The target is the twitching motility protein PilT from Salinisphaera: MIIVDTNVIVAGLITHNPAAPTARLLDAVVSGQVRPLLSAALLDEYRAALLRPKIRKLHGLGEAQIDELLARIVHHAMWREPAASGSSAPDKGDNHLWDMLYAEPAATLVTGDLRLLDTPPFEARVVRVQDYDPDPH

The starting nanobody, numbered sequentially along its chain, is: QVQLVESGGGLVQSGDSLRLSCTASGRSIGVYRVGWYRQAPGKRRELVADISPDGSTNYADSVKGRFTISRDNTKDTVYLQMNSLKPEDTAVYYCNAKNRRVSADYWGKGTQVTVSS

Predicted structure:
């Protein structure tokens, strides 16, 4: 089971290299080869980040195309709405990721955020994308 | 939305060269597969060449060795260098940009290339 942090989705969409670990993971999630855990909070975060003007400039997609992309991810995702865990992430905006990890202790969070990588809650698996993808280029 | 503008078309003689440009405005096309298509009167539109975001290229057999596609993502521009032009290359040339993950498919209005014998 995997939780994909927003920064990984963004990196996968904007890279020009389809062999990059983020691009490969995004492709796998969009195709259903990998089925991520997802919540309303995480989905809202994806949409907000991908529609930021600076990010839109990099991927060149409009709101309708972003909604299409997200719909494909939602179609394959395993939906979870965790209760509040009482645990605080390094950034309070990421508390929903901690709540998910507490609800699904066997899950792995994939992120590029060093603060999340350095301070996982309990013994949760929090890894970089390159450490999740065993098929490098 | 992405707007594509082709330029560089014209009337030339057999054996001449032309360089077509396709410039995007609005948003970056660096993550798009960009292709050149052409349509002669009474014919179906056909792929001439395309270039992937990573720089990989593909060509129709009829243009291999004569045409070269390239991209400059800093200018959001894709080029088609057309050498050794033949009357059979006469067509309206269209630029197209596609994203591999979503139904993002943008077309330019086209530029006329006419090759006289």
């Amino acid at each position: 089971m995997i939780i994909v942090d927003t920064n990984v989705i963004v990196a996968g969409l904007i890279t020009h290299n389809p062999a990059a670990p983020t691009a490969r993971l995004l492709d796998a999630v969009v195709s259903g080869q990998v089925r991520p855990l997802l919540s309303a909070a995480l989905l809202d975060e994806y949409r907000a980040a991908l529609l930021r003007p600076k990010i839109r400039k990099l991927h060149g997609l409009g709101e309708a195309q972003i909604d299409e992309l997200l719909a494909r991810i939602v179609h394959h995702a395993m939906w979870r709405e965790p209760a509040a865990s009482g645990s605080s992430a390094p950034d309070k905006g990421d508390n929903h990721l901690w709540d998910m990890l507490y609800a699904e202790p066997a899950a792995t969070l994939v992120t590029g955020d060093l603060r999340l990588l350095d301070t996982p809650p309990f013994e949760a698996r929090v890894v970089r994308v390159q450490d999740y993808d065993p098929d490098p280029h | 939305q992405v707007q594509l503008v082709e330029s560089g078309g014209g009337l030339v003689q057999s054996g001449d060269s032309l360089r077509l440009s396709c410039t995007a405005s609005g948003r970056s096309i660096g993550v798009y597969r960009v292709g050149w298509y052409r349509q002669a009167p009474g014919k179906r539109r056909e792929l001439v060449a395309d270039i992937s975001p990573d720089g990989s290229t593909n060509y129709a057999d009829s243009v291999k060795g004569r045409f070269t596609i390239s991209r400059d993502n800093t200018k959001d521009t894709v080029y088609l260098q057309m050498n050794s032009l033949k009357p059979e290359d006469t067509a309206v040339y269209y630029c197209n940009a596609k994203n591999r993950r979503v139904s993002a498919d943008y077309w330019g209005k086209g530029t006329q290339v006419t090759v006289s014998s």

All structures and outcomes here are computed predictions, and no binding was measured.

What happens with R100->Y in the binder's CDR3, where the arginine lies against target P18 and forms a salt bridge with target D27? The variant is predicted to bind far worse, so the starting design remains the baseline. No reliable arrangement of the complex emerges, plausibly because neutral tyrosine cannot replace the charge pairing.

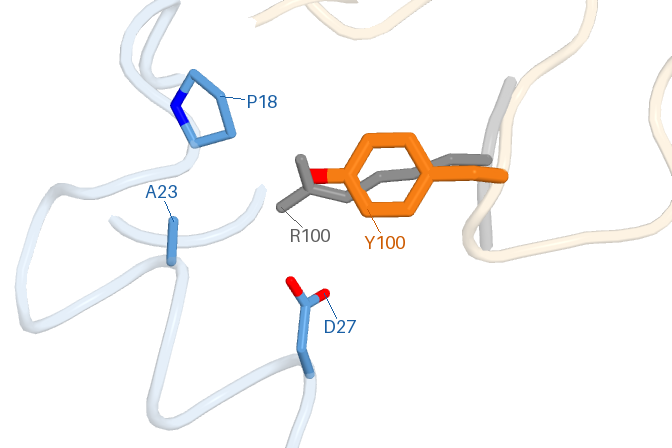
R100->Y beside target P18, A23 and D27, with the old side chain gray, the new one orange and target residues blue. The close-ups each come from a single predicted structure, whose polar contacts are dashed; some don't hold up in repeat predictions, and the text doesn't count them.

How does V31->N fare in CDR1, where the valine rests on target I14 and H59? The modelled interaction gets stronger, and this becomes the baseline. The asparagine hydrogen-bonds to the target backbone at I14 and L58 and touches target H16. An amide probably suits this exposed backbone better than a hydrocarbon does, even though binder S28 and R101 give up hydrogen bonds.

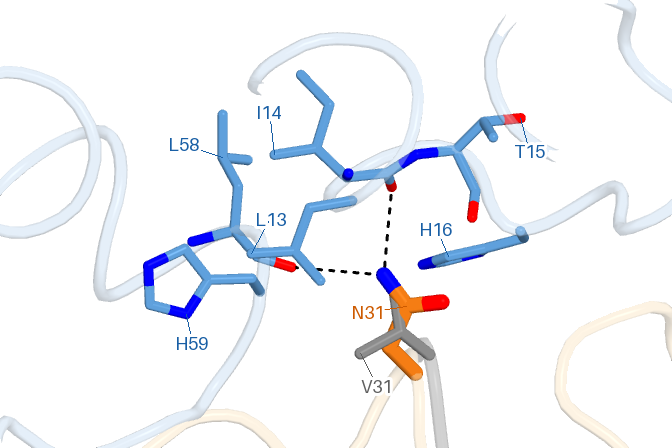
V31->N with target I14, H16, L58 and H59.

What about A104->R in CDR3, where the alanine only grazes target Q65? This replacement is predicted to be harmful and is dropped. Arginine engages Q65 no better, while binder V102 loses contact with target E68 and L69, suggesting that the added bulk disturbs the loop.

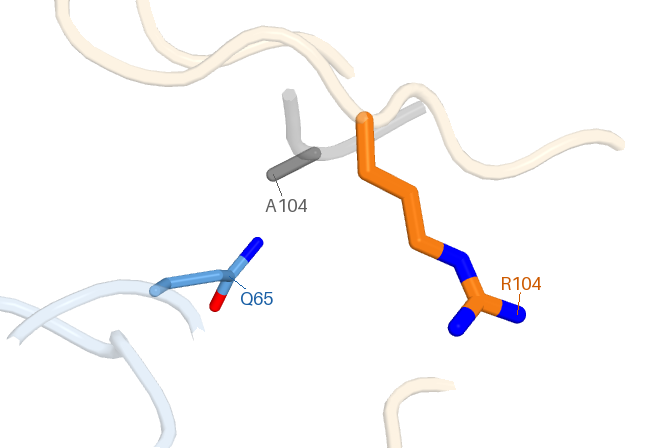
A104->R near target Q65.

Binder Y32, in CDR1, leans on target G60 and hydrogen-bonds to its backbone, so what does Y32->D do? It comes out behind in the prediction, and tyrosine stays. The aspartate finds no lasting partner, and binder R27 lets go of target L61 and Q65. The new side chain is probably too short to span the gap.

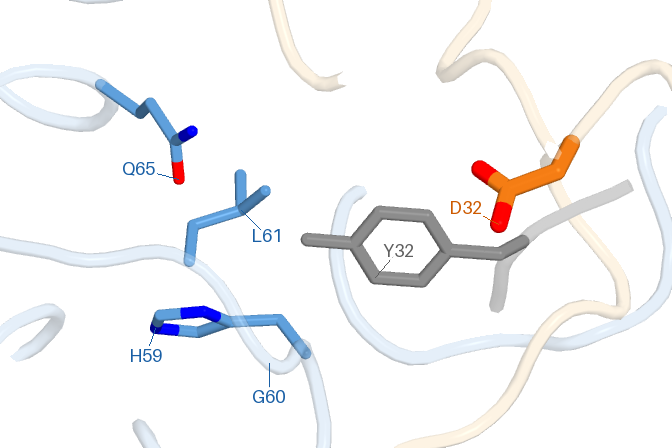
Y32->D with target H59, G60, L61 and Q65.

What if CDR3 takes N99->H and R101->W together? Binder N99 touches target L61, while R101 lies against target L26 and L69, pairs with D27, and hydrogen-bonds to the G12 backbone and, through its own backbone, to R72. The pair is predicted to strengthen binding, and both replacements enter the baseline.

The binder shifts, with H99 still on target L61. W101 settles among target G12, L13, L26, D27, V30 and L69, hydrogen-bonds to D27 and keeps the link to R72. Its indole seems to suit a largely hydrophobic patch with an acidic edge, although neither replacement can be credited alone.

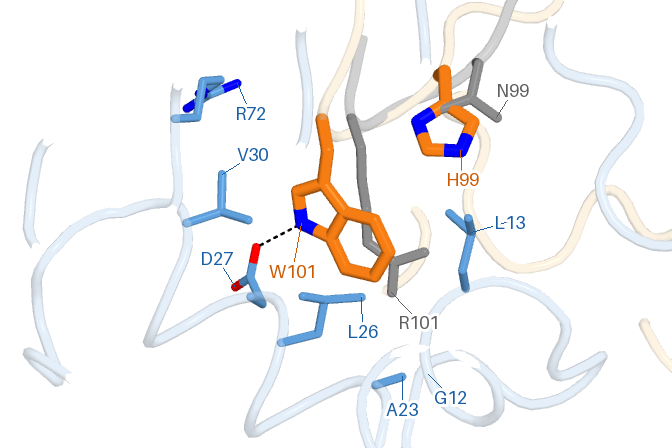
R101->W and N99->H with target G12, L13, L26, D27, V30 and R72.

What follows from combining G30->I in CDR1 with V102->G in CDR3? Binder G30 skims target P18 and H16, and V102 nestles against target L61, Q65, E68 and L69. The modelled interaction gets much weaker, and neither is kept. The binder can no longer be placed with confidence. Losing the valine's packing, crowding CDR1 with isoleucine, or both could be responsible.

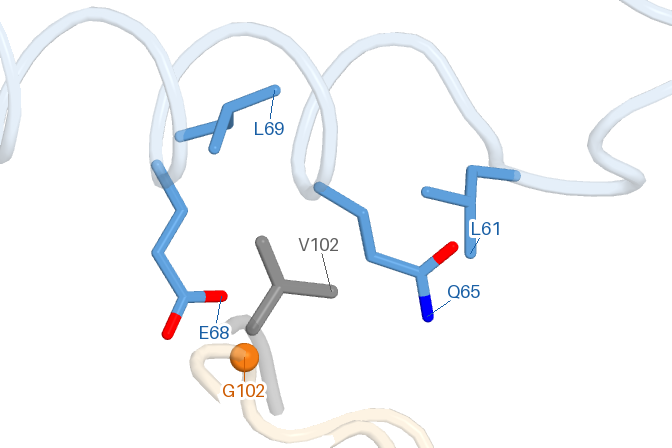
V102->G, overlaid on the baseline complex, with target L61, Q65, E68 and L69.

How does W101->F turn out, given that the binder's tryptophan covers the patch around target L26 and hydrogen-bonds to target D27? The variant falls far behind in the prediction, so tryptophan remains. Phenylalanine still meets target L13, L26 and D27, but not G12, V30 or L69. Its smaller ring and lack of a hydrogen-bond donor probably both matter.

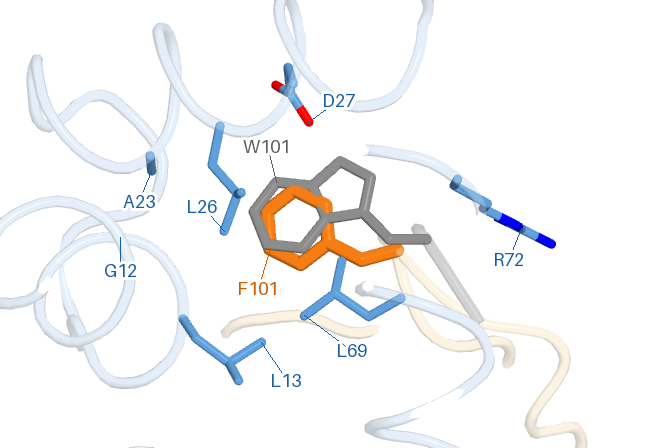
W101->F with target G12, L13, L26, D27 and L69.

In CDR1, what does R27->T do to a position that rests on target G60? This variant is predicted to bind better and becomes the baseline. Threonine hydrogen-bonds to the backbone of target H59, binder V2 now meets target G60, and binder R100 bonds to the backbone of target P18. A short polar side chain may let the surfaces fit more closely.

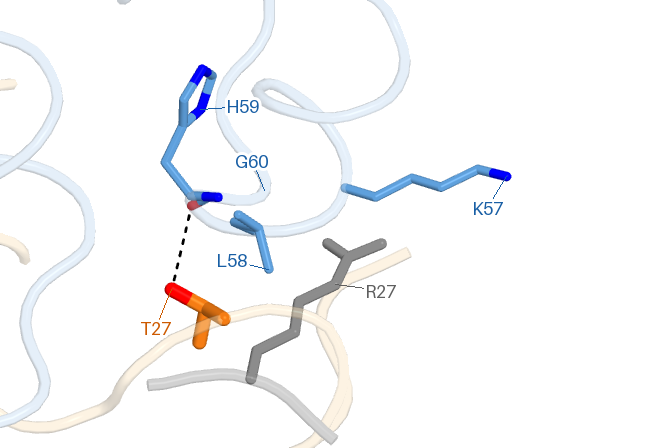
R27->T with target K57, L58, H59 and G60.

What comes of G30->M, where the binder's glycine is only just in reach of target H16 and P18? It is predicted to weaken binding and is set aside. Methionine does press against both, but the binder shifts and its V2, T27 and S28 lose contacts. The local gain apparently costs more than it returns.

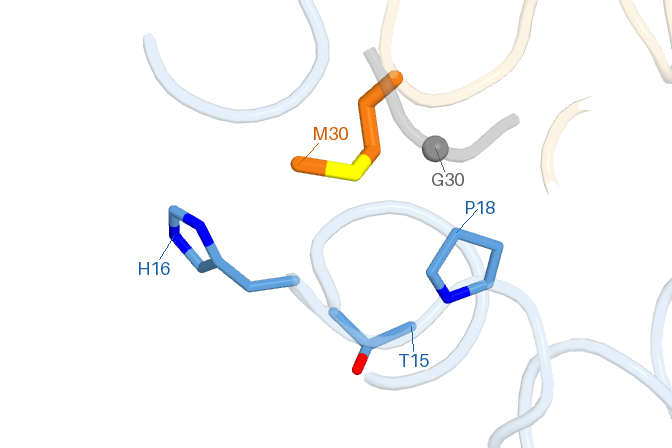
G30->M near target T15, H16 and P18.

Does G26->D matter in CDR1, where glycine brushes target K57, H59 and G60? Predicted binding is about the same, and the baseline stands. The aspartate lies against K57, and hydrogen bonds to the target backbone are traded: binder Y32 and Y106 gain them, T27 switches partner and R100 loses its bond. These changes may cancel out.

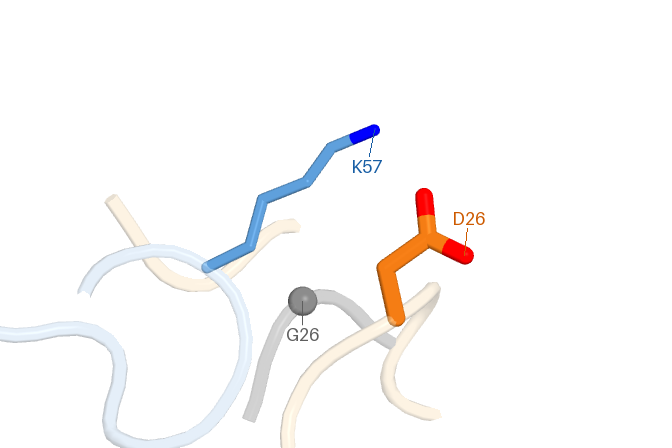
G26->D beside target K57.

What about W101->Y, where the binder's indole now spans target G12, L13, A23, L26, D27 and V30? The modelled interaction gets weaker, and tryptophan is retained. Tyrosine reaches target L69 but leaves G12, L13 and A23, and its hydrogen bond goes to the D27 backbone. Together with phenylalanine, this suggests that a single ring covers too little of the patch, even with a donor.

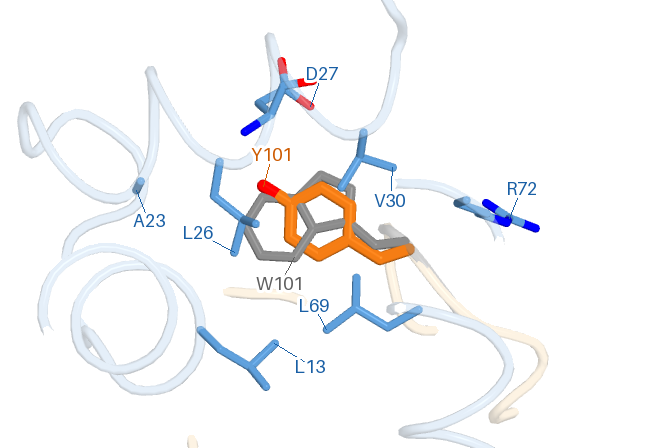
W101->Y with target L13, A23, L26, D27, V30 and L69.

How does G26->L fare at the binder's loose contact with target K57, H59 and G60? The replacement is predicted to be harmless but brings no gain, so glycine stays. Leucine merely grazes target K57 and L58, and hydrogen bonds rearrange as they do with aspartate. Side-chain chemistry seems to matter little here.

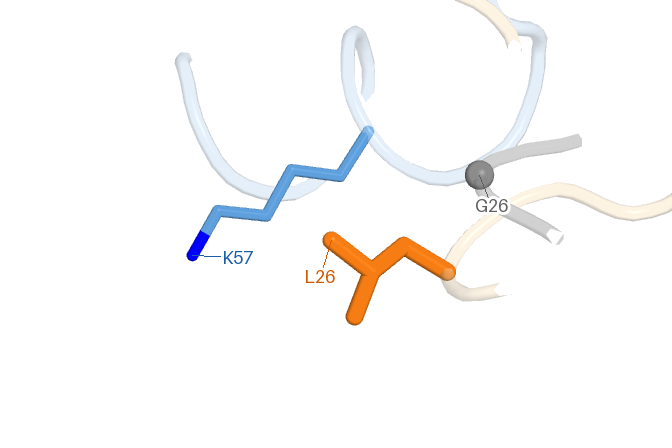
G26->L beside target K57.

What happens with N31->V, restoring the starting residue where the binder's asparagine now hydrogen-bonds to the backbone of target G12 and L13? The variant is predicted to bind worse, and asparagine is kept. Valine makes only faint contact with target G12, L13 and T15. Little else changes, which supports the idea that the amide's hydrogen bonds are what count.

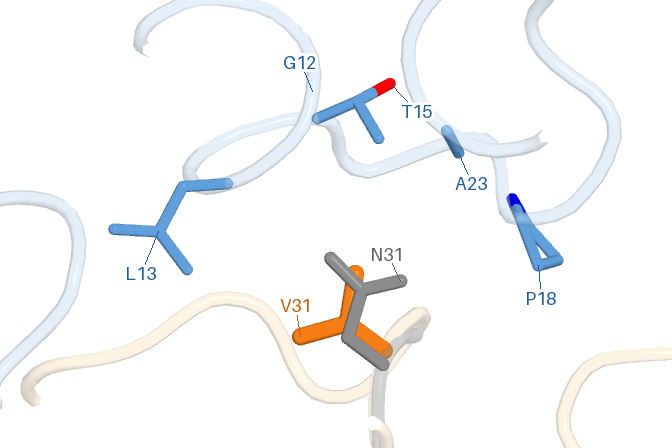
N31->V with target G12, L13 and T15.

What does S28->D do in CDR1, where serine hydrogen-bonds to the backbone of target I14 and touches target H16? It comes out behind in the prediction and is not adopted. Aspartate stays against H16 and hydrogen-bonds to it, but gives up I14. A likely reason is that a hydroxyl can donate to a backbone carbonyl, whereas a carboxylate cannot.

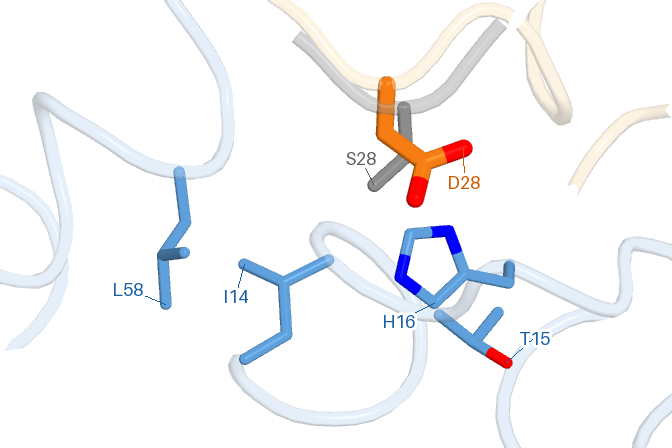
S28->D with target I14, T15, H16 and L58.

How do G26->L and S28->Y work together, replacing the binder's glycine near target G60 and its serine at target I14 and H16? They are predicted to weaken binding, leaving the baseline unchanged. Leucine hardly engages G60, tyrosine bonds to the backbone of H16 instead of I14, and binder V2, N31 and P53 lose contacts. Since G26->L alone is neutral in the prediction, the bulky tyrosine is the likelier cause.

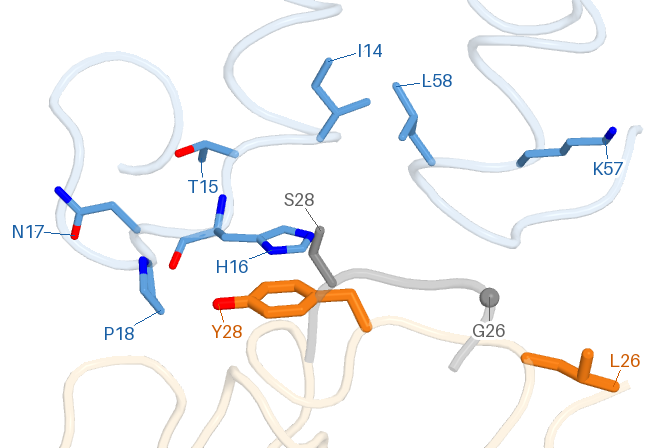
S28->Y and G26->L with target I14, H16, P18 and K57.

The best design carries R27->T, V31->N, N99->H and R101->W, has a confidently modelled interface, and is predicted to bind far better than the start: QVQLVESGGGLVQSGDSLRLSCTASGTSIGNYRVGWYRQAPGKRRELVADISPDGSTNYADSVKGRFTISRDNTKDTVYLQMNSLKPEDTAVYYCNAKHRWVSADYWGKGTQVTVSS

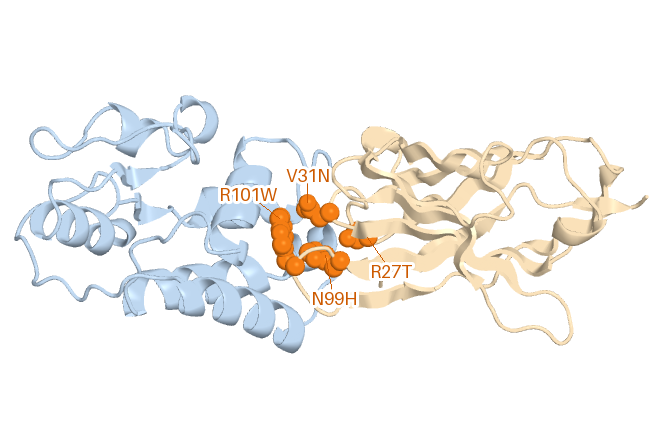
The final complex, with the target pale blue, the binder pale orange and side chains that differ from the start as orange spheres.

Against this target, the predictions favor a CDR3 with arginine at 100 to pair with target D27 and tryptophan at 101 to cover the neighboring hydrophobic patch. Beside them, binder H99 and V102 pack around target L61 and binder S103 hydrogen-bonds to target E68, though their separate contributions are untested. In CDR1, they favor compact polar residues that bond to the target backbone, namely T27, S28 and N31, along with tyrosine over aspartate at 32. Binder position 26 is tolerant. The predictions argue against smaller rings at 101, tyrosine at 100, aspartate or probably tyrosine at 28, valine at 31, and added bulk at 30 or 104.